# Editing a minibinder against a CheY-like receiver domain

A phenylalanine sits among leucines and acidic residues on one helix of our target, a CheY chemotaxis protein or CheY-like receiver domain from Rhodobacterales.

Target sequence: MRPNAPLKCPRVFSHSEQVLGAPLAVTLTGRRILIAEDEGLLALDMEFALIDAGATVLGPVIDVQDGLELLTANPDIDAAILDLDLRGNPVYPIADALRERGVPFVFHTGLGSTDDLHARYGNETRIFTKPSHMESVIGALVQMIPGPR

Starting binder, with 70 residues and three helices: MRRLEDMSYEELNALFQEIFEEHREELERRYGDKGEEFRGEPFEDYPKEFAVRLLERMLRFVERVRRRAR

In silico complex, binder last:
Amino acid sequence: MRPNAPLKCPRVFSHSEQVLGAPLAVTLTGRRILIAEDEGLLALDMEFALIDAGATVLGPVIDVQDGLELLTANPDIDAAILDLDLRGNPVYPIADALRERGVPFVFHTGLGSTDDLHARYGNETRIFTKPSHMESVIGALVQMIPGPR
Amino acid sequence: MRRLEDMSYEELNALFQEIFEEHREELERRYGDKGEEFRGEPFEDYPKEFAVRLLERMLRFVERVRRRAR
């Protein structure tokens, strides 16, 4: 038997009441959120979750240099979600630049002790374990971002 | 009509590849050359519920794009 053609058209799988989960509440309208994440499927999941919540997504960036260039090009970042390691390089230059600008951020990481992060960025720093439930991550961002600009 | 939860990892990946290819220009604008790397990542390294959730979000995104095109 010859292989069947790949499935076409997403509408085959998007009939109403299918197992699609409830969409996220629209809580980030007008916010610009940076993602620094080098694992593509995780980055896509985070990006689409943020889009569902109404945000504009900057990145995802997969290495530190691209992240620093993006920060330079974008003075109006509202918050960020940061992995600790981007292709073998620590995220700290991006996190430090965000802190200097007063931009809140959370870490989204798979490993490591949280003590060093709290010592470096303060005890209020939010740290989530991969893969996180994005409702929790978005809830934290909503609470950390100052009121309407 | 099949539930995403009832699909194998192979079927979920095939759907992901179809969505990506059908909307390549939009996704390449966002990701540039990284798009091929994303397509090559193995779904089975993640819990199936994650793969299902990702595809649900992608399907919502695609539907949103289709509505704007009308």
């Amino acid at each position: 038997m010859r292989p069947n053609a790949p499935l076409k058209c997403p509408r085959v799988f998007s009939h109403s009441e299918q197992v699609l989960g409830a969409p996220l509440a629209v809580t980030l309208t007008g916010r610009r959120i940076l993602i620094a994440e080098d694992e593509g499927l995780l980055a896509l999941d985070m990006e689409f979750a943020l889009i569902d919540a109404g945000a504009t997504v900057l990145g995802p960036v997969i290495d530190v240099q691209d992240g620093l260039e993006l920060l330079t090009a974008n003075p109006d970042i509202d918050a960020a979600i940061l992995d600790l390691d981007l292709r073998g390089n620590p995220v700290y230059p991006i996190a430090d630049a965000l802190r200097e600008r007063g931009v809140p951020f959370v870490f989204h990481t798979g490993l490591g002790s949280t003590d060093d992060l709290h010592a470096r960025y303060g005890n209020e720093t939010r740290i989530f374990t991969k893969p996180s439930h994005m409702e929790s991550v978005i809830g934290a961002l909503v609470q950390m971002i100052p009121g309407p600009r | 009509m099949r539930r995403l939860e009832d699909m194998s990892y192979e079927e979920l990946n095939a759907l992901f590849q179809e969505i990506f290819e059908e909307h390549r220009e939009e996704l390449e604008r966002r990701y540039g050359d990284k798009g091929e790397e994303f397509r090559g990542e193995p779904f089975e390294d993640y819990p199936k519920e994650f793969a299902v959730r990702l595809l649900e979000r992608m399907l919502r995104f695609v539907e949103r794009v289709r509505r704007r095109a009308r």

Nothing here is measured: structures and binding effects alike are computational predictions. Each design edits the best binder so far, called the reference.

## Asn13Arg and His23Asn

Q: Neither helix 1 residue steadily touches the target. Does predicted binding rise after Asn13Arg and His23Asn?

A: No, it stays flat. The binder shifts, but neither replacement finds a lasting partner, which probably explains the result.

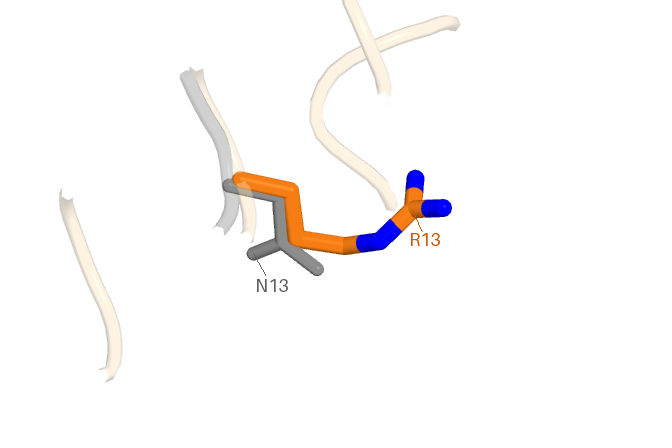
Asn13Arg, with the old binder overlaid on the new pose, shows the old side chain gray and the new orange; target residues, otherwise blue, are too distant to appear. Only one of the repeated predictions is pictured each time, with dashes for its possible hydrogen bonds; only those that persist from model to model count as bonds in the text.

## Lys34Arg and Glu37His

Q: In helix 2, Lys34 touches target Ile62 and Glu37 forms a salt bridge with target Arg87. Would Lys34Arg and Glu37His change predicted binding?

A: No, essentially not. Arg34 hydrogen-bonds to the target backbone at Gly59 and Pro60, and His37 at Asp38, perhaps offsetting the lost contacts.

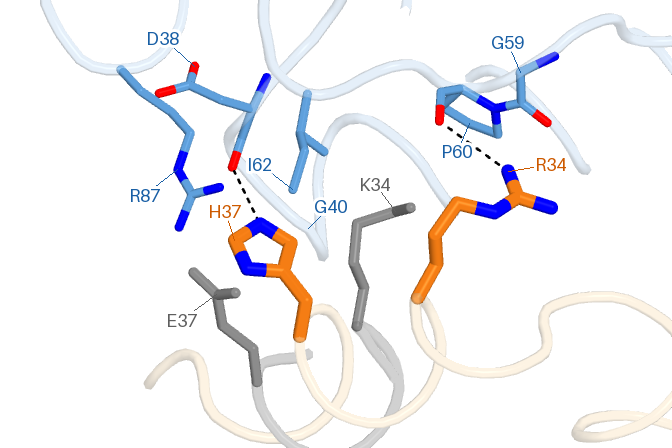
Lys34Arg and Glu37His near target Asp38, Gly59, Pro60, Ile62 and Arg87.

## Leu4Pro, Glu5Met and Phe43Tyr

Q: In the binder's loops, Leu4 touches target Phe13, Glu5 has no steady partner, and Phe43 rests on target Leu41. How do Leu4Pro, Glu5Met and Phe43Tyr affect the bound state?

A: The modelled complex is greatly destabilised. The binder cannot be placed reliably, so contacts offer no explanation.

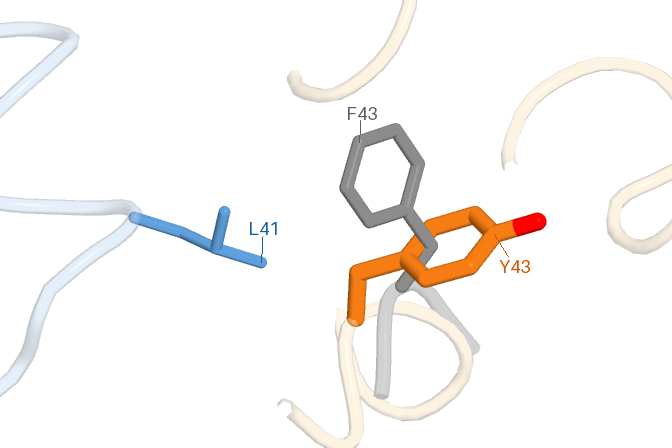
Phe43Tyr, overlaid on the earlier pose, beside target Leu41.

## Arg57Asn and Arg60Phe

Q: In helix 3, Arg57 pairs with target Asp45 and Arg60 with target Asp52. Does predicted binding rise after Arg57Asn and Arg60Phe?

A: No, it falls. Asn57 hydrogen-bonds to Asp45 and Phe60 meets target Cys9, apparently poor compensation for two salt bridges.

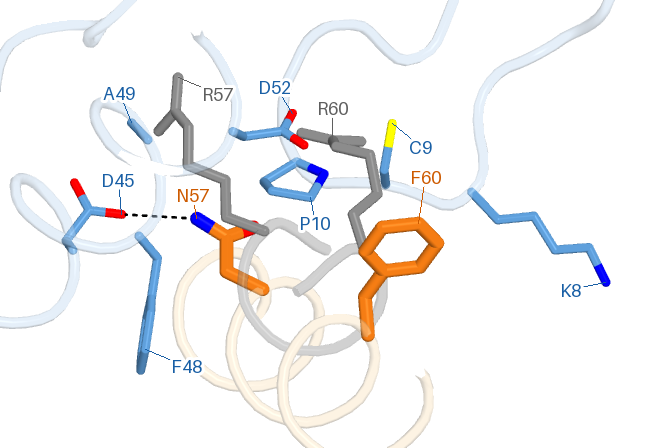
Arg57Asn and Arg60Phe near target Cys9, Asp45, Phe48 and Asp52.

## Glu18Gln and Leu59Arg

Q: Glu18 in helix 1 touches target Leu7, and Leu59 in helix 3 touches target Leu20. Would Glu18Gln and Leu59Arg make the design bind differently?

A: No, predicted binding is much the same. Both contacts disappear, suggesting that these target loop leucines contribute little.

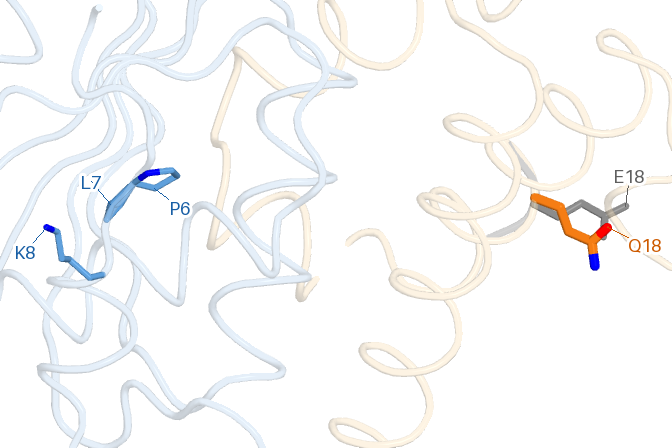
Glu18Gln near target Pro6, Leu7 and Lys8.

## Arg3Leu and Leu4Val

Q: In the opening loop, Arg3 grazes target Gln18 and Leu4 meets target Phe13. What do Arg3Leu and Leu4Val do to the bound state?

A: Its computed stability is essentially unaltered. Phe13 loses contact with binder positions 4, 7 and 15, so that cluster seems dispensable.

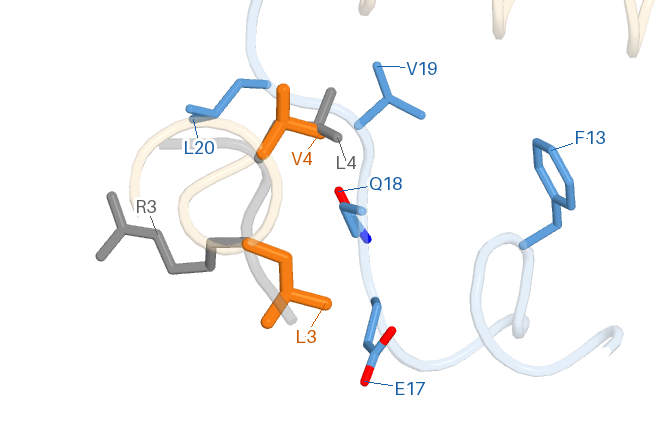
Arg3Leu and Leu4Val near target Phe13 and Gln18.

## Arg57Tyr and Met58Tyr

Q: Both helix 3 residues lie against target Phe48, with Arg57 also bridging to Asp45. Does predicted binding rise after Arg57Tyr and Met58Tyr?

A: No, it falls. Both tyrosines reach Phe48, but the salt bridge is gone. Lost charge or added bulk could be responsible.

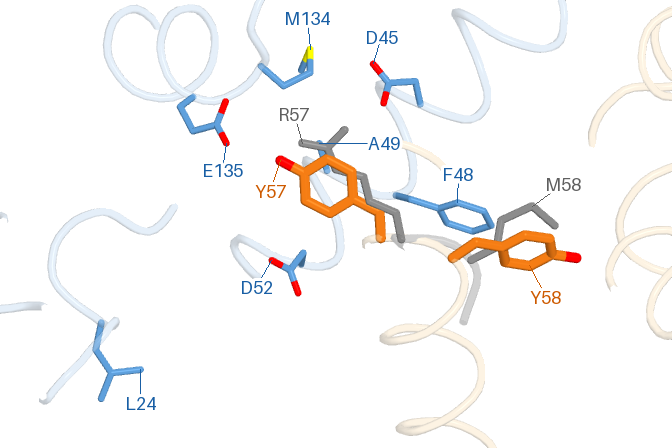
Arg57Tyr and Met58Tyr near target Asp45, Phe48, Ala49 and Asp52.

## Tyr31Leu and Lys34Arg

Q: Tyr31 in helix 1 touches target Leu44 and Pro60 and hydrogen-bonds to Glu47, while Lys34 meets target Ile62. Would Tyr31Leu and Lys34Arg alter binding?

A: Yes, it is predicted to be stronger, and this becomes the reference. Leu31 keeps the Leu44 contact, Arg34 only brushes the target, and binder Leu27 reaches target Phe48. Since Lys34Arg brings no gain alongside Glu37His, the smaller leucine may be what helps, though it is not tested alone.

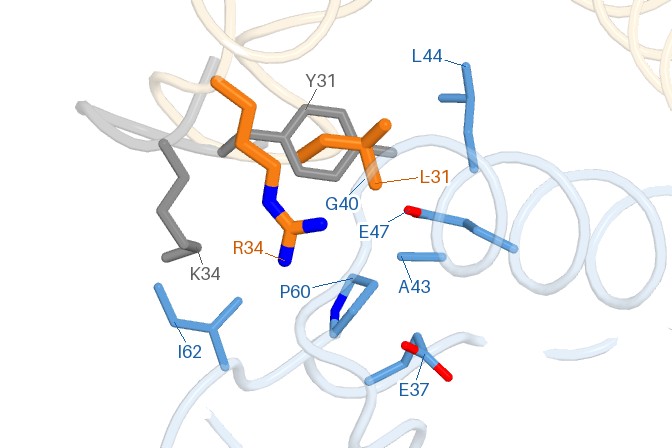
Tyr31Leu and Lys34Arg near target Leu44, Glu47, Pro60 and Ile62.

## Leu31Tyr, Arg57Asn and Arg60Val

Q: Leu31 touches target Leu44, Arg57 pairs with target Asp45 and Glu135, and Arg60 with target Asp52. How do Leu31Tyr, Arg57Asn and Arg60Val affect the bound state?

A: The modelled complex is greatly destabilised. Tyr31 regains its hydrogen bond to target Glu47, but Asn57 and Val60 cannot form salt bridges. Undoing Tyr31Leu may compound that loss.

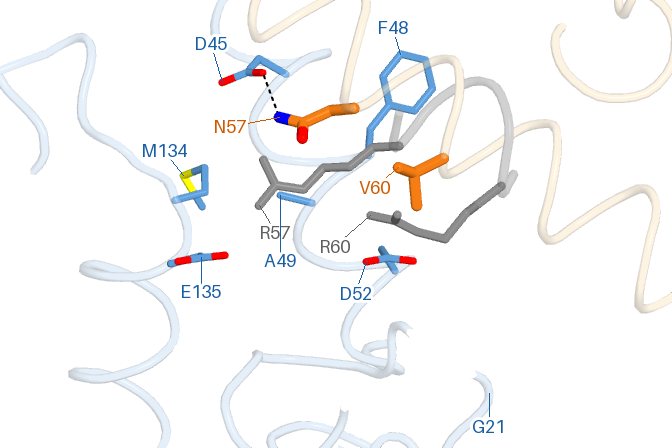
Arg57Asn and Arg60Val near target Asp45, Asp52 and Glu135.

## Arg30Gln and Phe38Leu

Q: Arg30 in helix 1 grazes target Glu47, and Phe38 in helix 2 covers target Gly40 and Leu41. Does predicted binding rise after Arg30Gln and Phe38Leu?

A: Yes, it rises, and both edits are kept. Gln30 hydrogen-bonds to Glu47 and touches target Ile51, Leu38 adds target Leu44, and binder Arg34 now pairs with Glu47. The smaller side chains may allow a better seating on this helix.

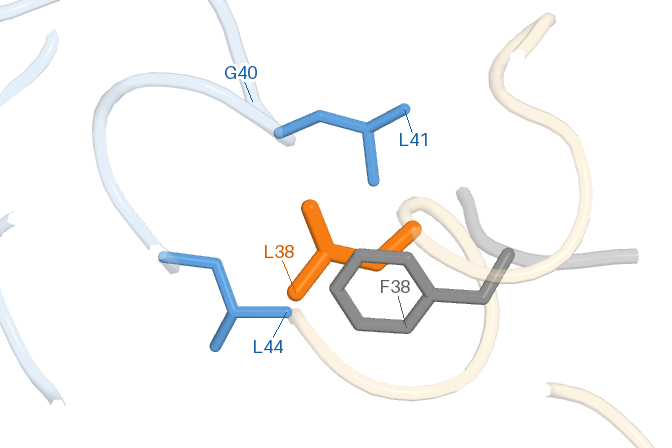
Phe38Leu, with the old binder overlaid on the new pose, near target Gly40, Leu41 and Leu44.

## Arg34Tyr and Leu54Arg

Q: Arg34 pairs with target Glu47, while Leu54 in helix 3 contacts target Leu41, Leu44 and Asp45. Would Arg34Tyr and Leu54Arg change binding?

A: Yes, it is predicted to be far weaker. Tyr34 trades the salt bridge for a hydrogen bond, and Arg54 loses both leucines. A charge probably suits that hydrophobic patch poorly.

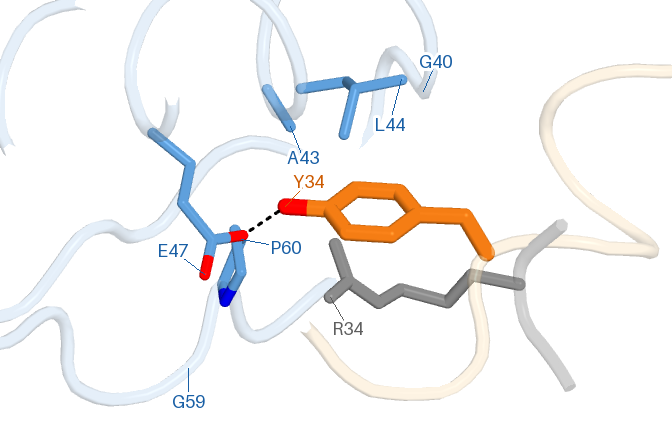
Arg34Tyr near target Ala43, Leu44 and Glu47.

## Leu27Glu and Arg34Lys

Q: Leu27 in helix 1 now only skims target Phe48, and Arg34 pairs with target Glu47. What do Leu27Glu and Arg34Lys do to the bound state?

A: Its computed stability drops sharply. Glu27 finds no steady partner, Lys34 turns to target Asp66, and binder Leu31 and Leu38 leave target Leu44. The new acid may push the binder away from this acidic helix.

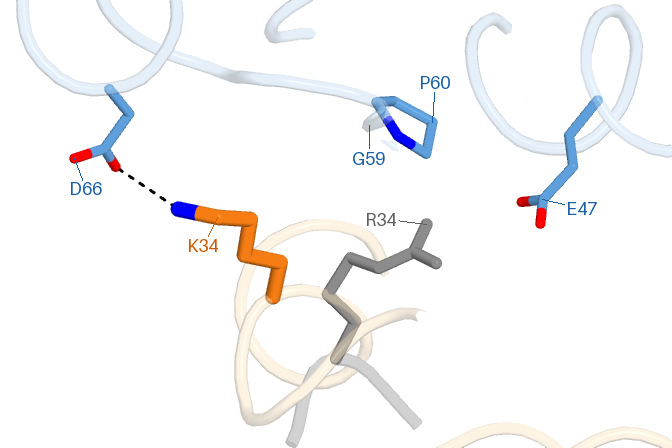
Arg34Lys near target Glu47 and Asp66.

## Leu38Pro and Arg64Glu

Q: Leu38 covers target Gly40, Leu41 and Leu44, and Arg64 in helix 3 pairs with target Asp52. Does predicted binding rise after Leu38Pro and Arg64Glu?

A: No, it falls steeply. Both positions lose their contacts. Proline may distort helix 2, and Asp52 would likely repel glutamate.

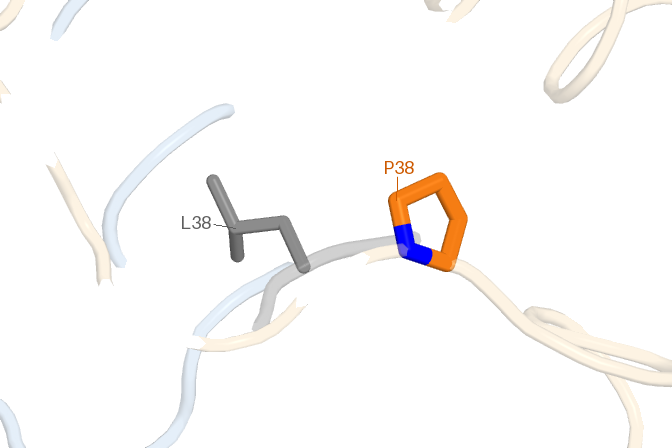
Leu38Pro, with the old binder overlaid on the new pose and no target residue near enough to draw.

## Arg2Trp and Arg60Glu

Q: Loop residue Arg2 has no steady partner, whereas Arg60 engages target Asp52, Pro23 and the Gly21 backbone. Would Arg2Trp and Arg60Glu alter binding?

A: Yes, predicted binding weakens. Trp2 remains unengaged and Glu60 merely brushes target Leu20, making the charge reversal the likelier cause.

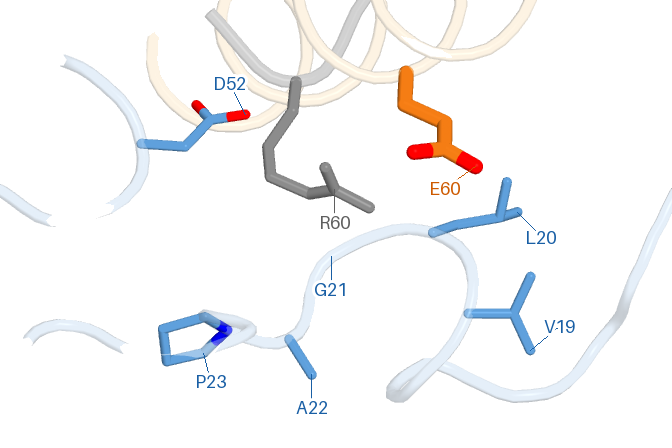
Arg60Glu near target Leu20, Gly21, Pro23 and Asp52.

## Ala14Leu and Arg57Val

Q: Ala14 in helix 1 touches target Leu7, and Arg57 now bridges target Asp45 and Asp52. How do Ala14Leu and Arg57Val affect the bound state?

A: The modelled complex is greatly destabilised. Leu14 loses its partner and Val57 retains only target Phe48. Missing salt bridges again seem a likely reason.

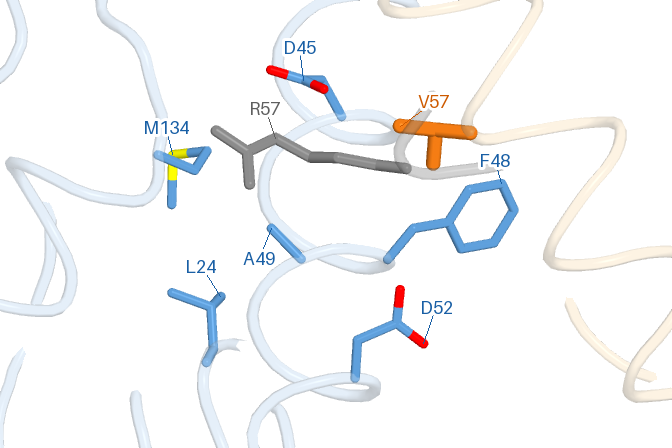
Arg57Val near target Asp45, Phe48 and Asp52.

## Phe16Tyr and Phe61Leu

Q: Phe16 in helix 1 rests on target Leu44, and Phe61 in helix 3 on target Phe48 and Ile51. Does predicted binding rise after Phe16Tyr and Phe61Leu?

A: No, it falls a long way. Tyr16 scarcely reaches Leu44, and Leu61 loses Ile51. An added hydroxyl and a lost ring may each loosen hydrophobic packing.

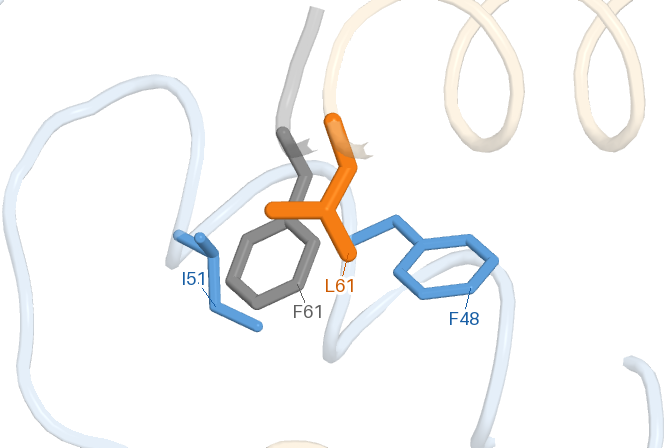
Phe61Leu beside target Phe48 and Ile51.

## Glu41Leu, Phe43Leu and Val65Ala

Q: Binder loop residues Glu41 and Phe43 touch target Leu41, while Val65 in helix 3 has no steady partner. Would Glu41Leu, Phe43Leu and Val65Ala change binding?

A: Yes, it is predicted to be stronger, and all three are kept. Both new leucines contact target Leu41, as binder Phe16 does once more, and binder Leu41 adds target Gly40. A less polar cover plausibly suits this patch, although no single edit can be credited.

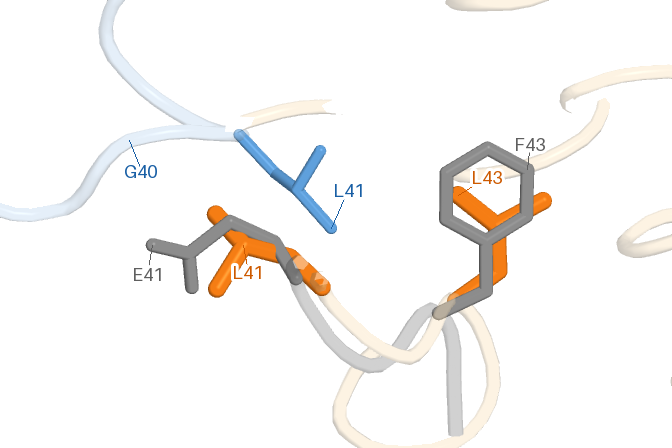
Glu41Leu and Phe43Leu beside target Gly40 and Leu41.

## What this target wants

This last reference is the best design overall, with predicted binding far stronger than at the start. It carries Arg30Gln, Tyr31Leu, Lys34Arg, Phe38Leu, Glu41Leu, Phe43Leu and Val65Ala.

Final sequence: MRRLEDMSYEELNALFQEIFEEHREELERQLGDRGEELRGLPLEDYPKEFAVRLLERMLRFVERARRRAR

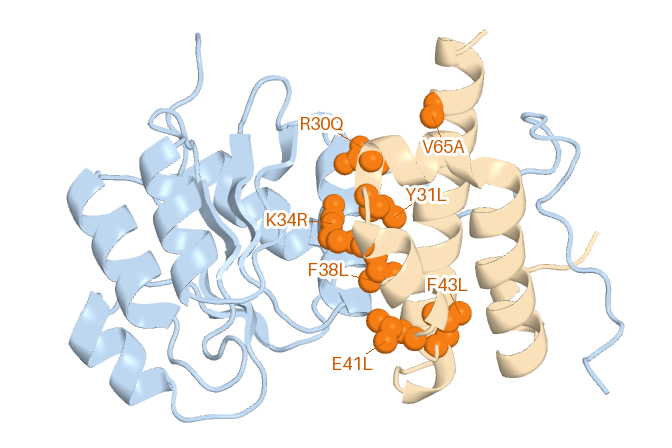
The final complex, with the target pale blue, the binder pale orange and side chains that differ from the start as orange spheres.

Because edits come in groups, lessons about single positions are inferences. The predictions favor a hydrophobic cover over target Gly40, Leu41 and Leu44: binder leucines at 31, 38, 41, 43 and 54, supported by Phe16, Tyr46 and Phe50. They also favor keeping binder Met58 and Phe61 against target Phe48.

Around this core, they favor partners for the target's acids: binder Gln30 and Arg34 for Glu47, Arg57 for Asp45, and Arg60 and Arg64 for Asp52. Binder positions 13 and 23 appear tolerant of change. The predictions argue against replacing those arginines, introducing an acid at 27 or an arginine at 54, placing proline at 38, or combining tyrosine at 16 with leucine at 61.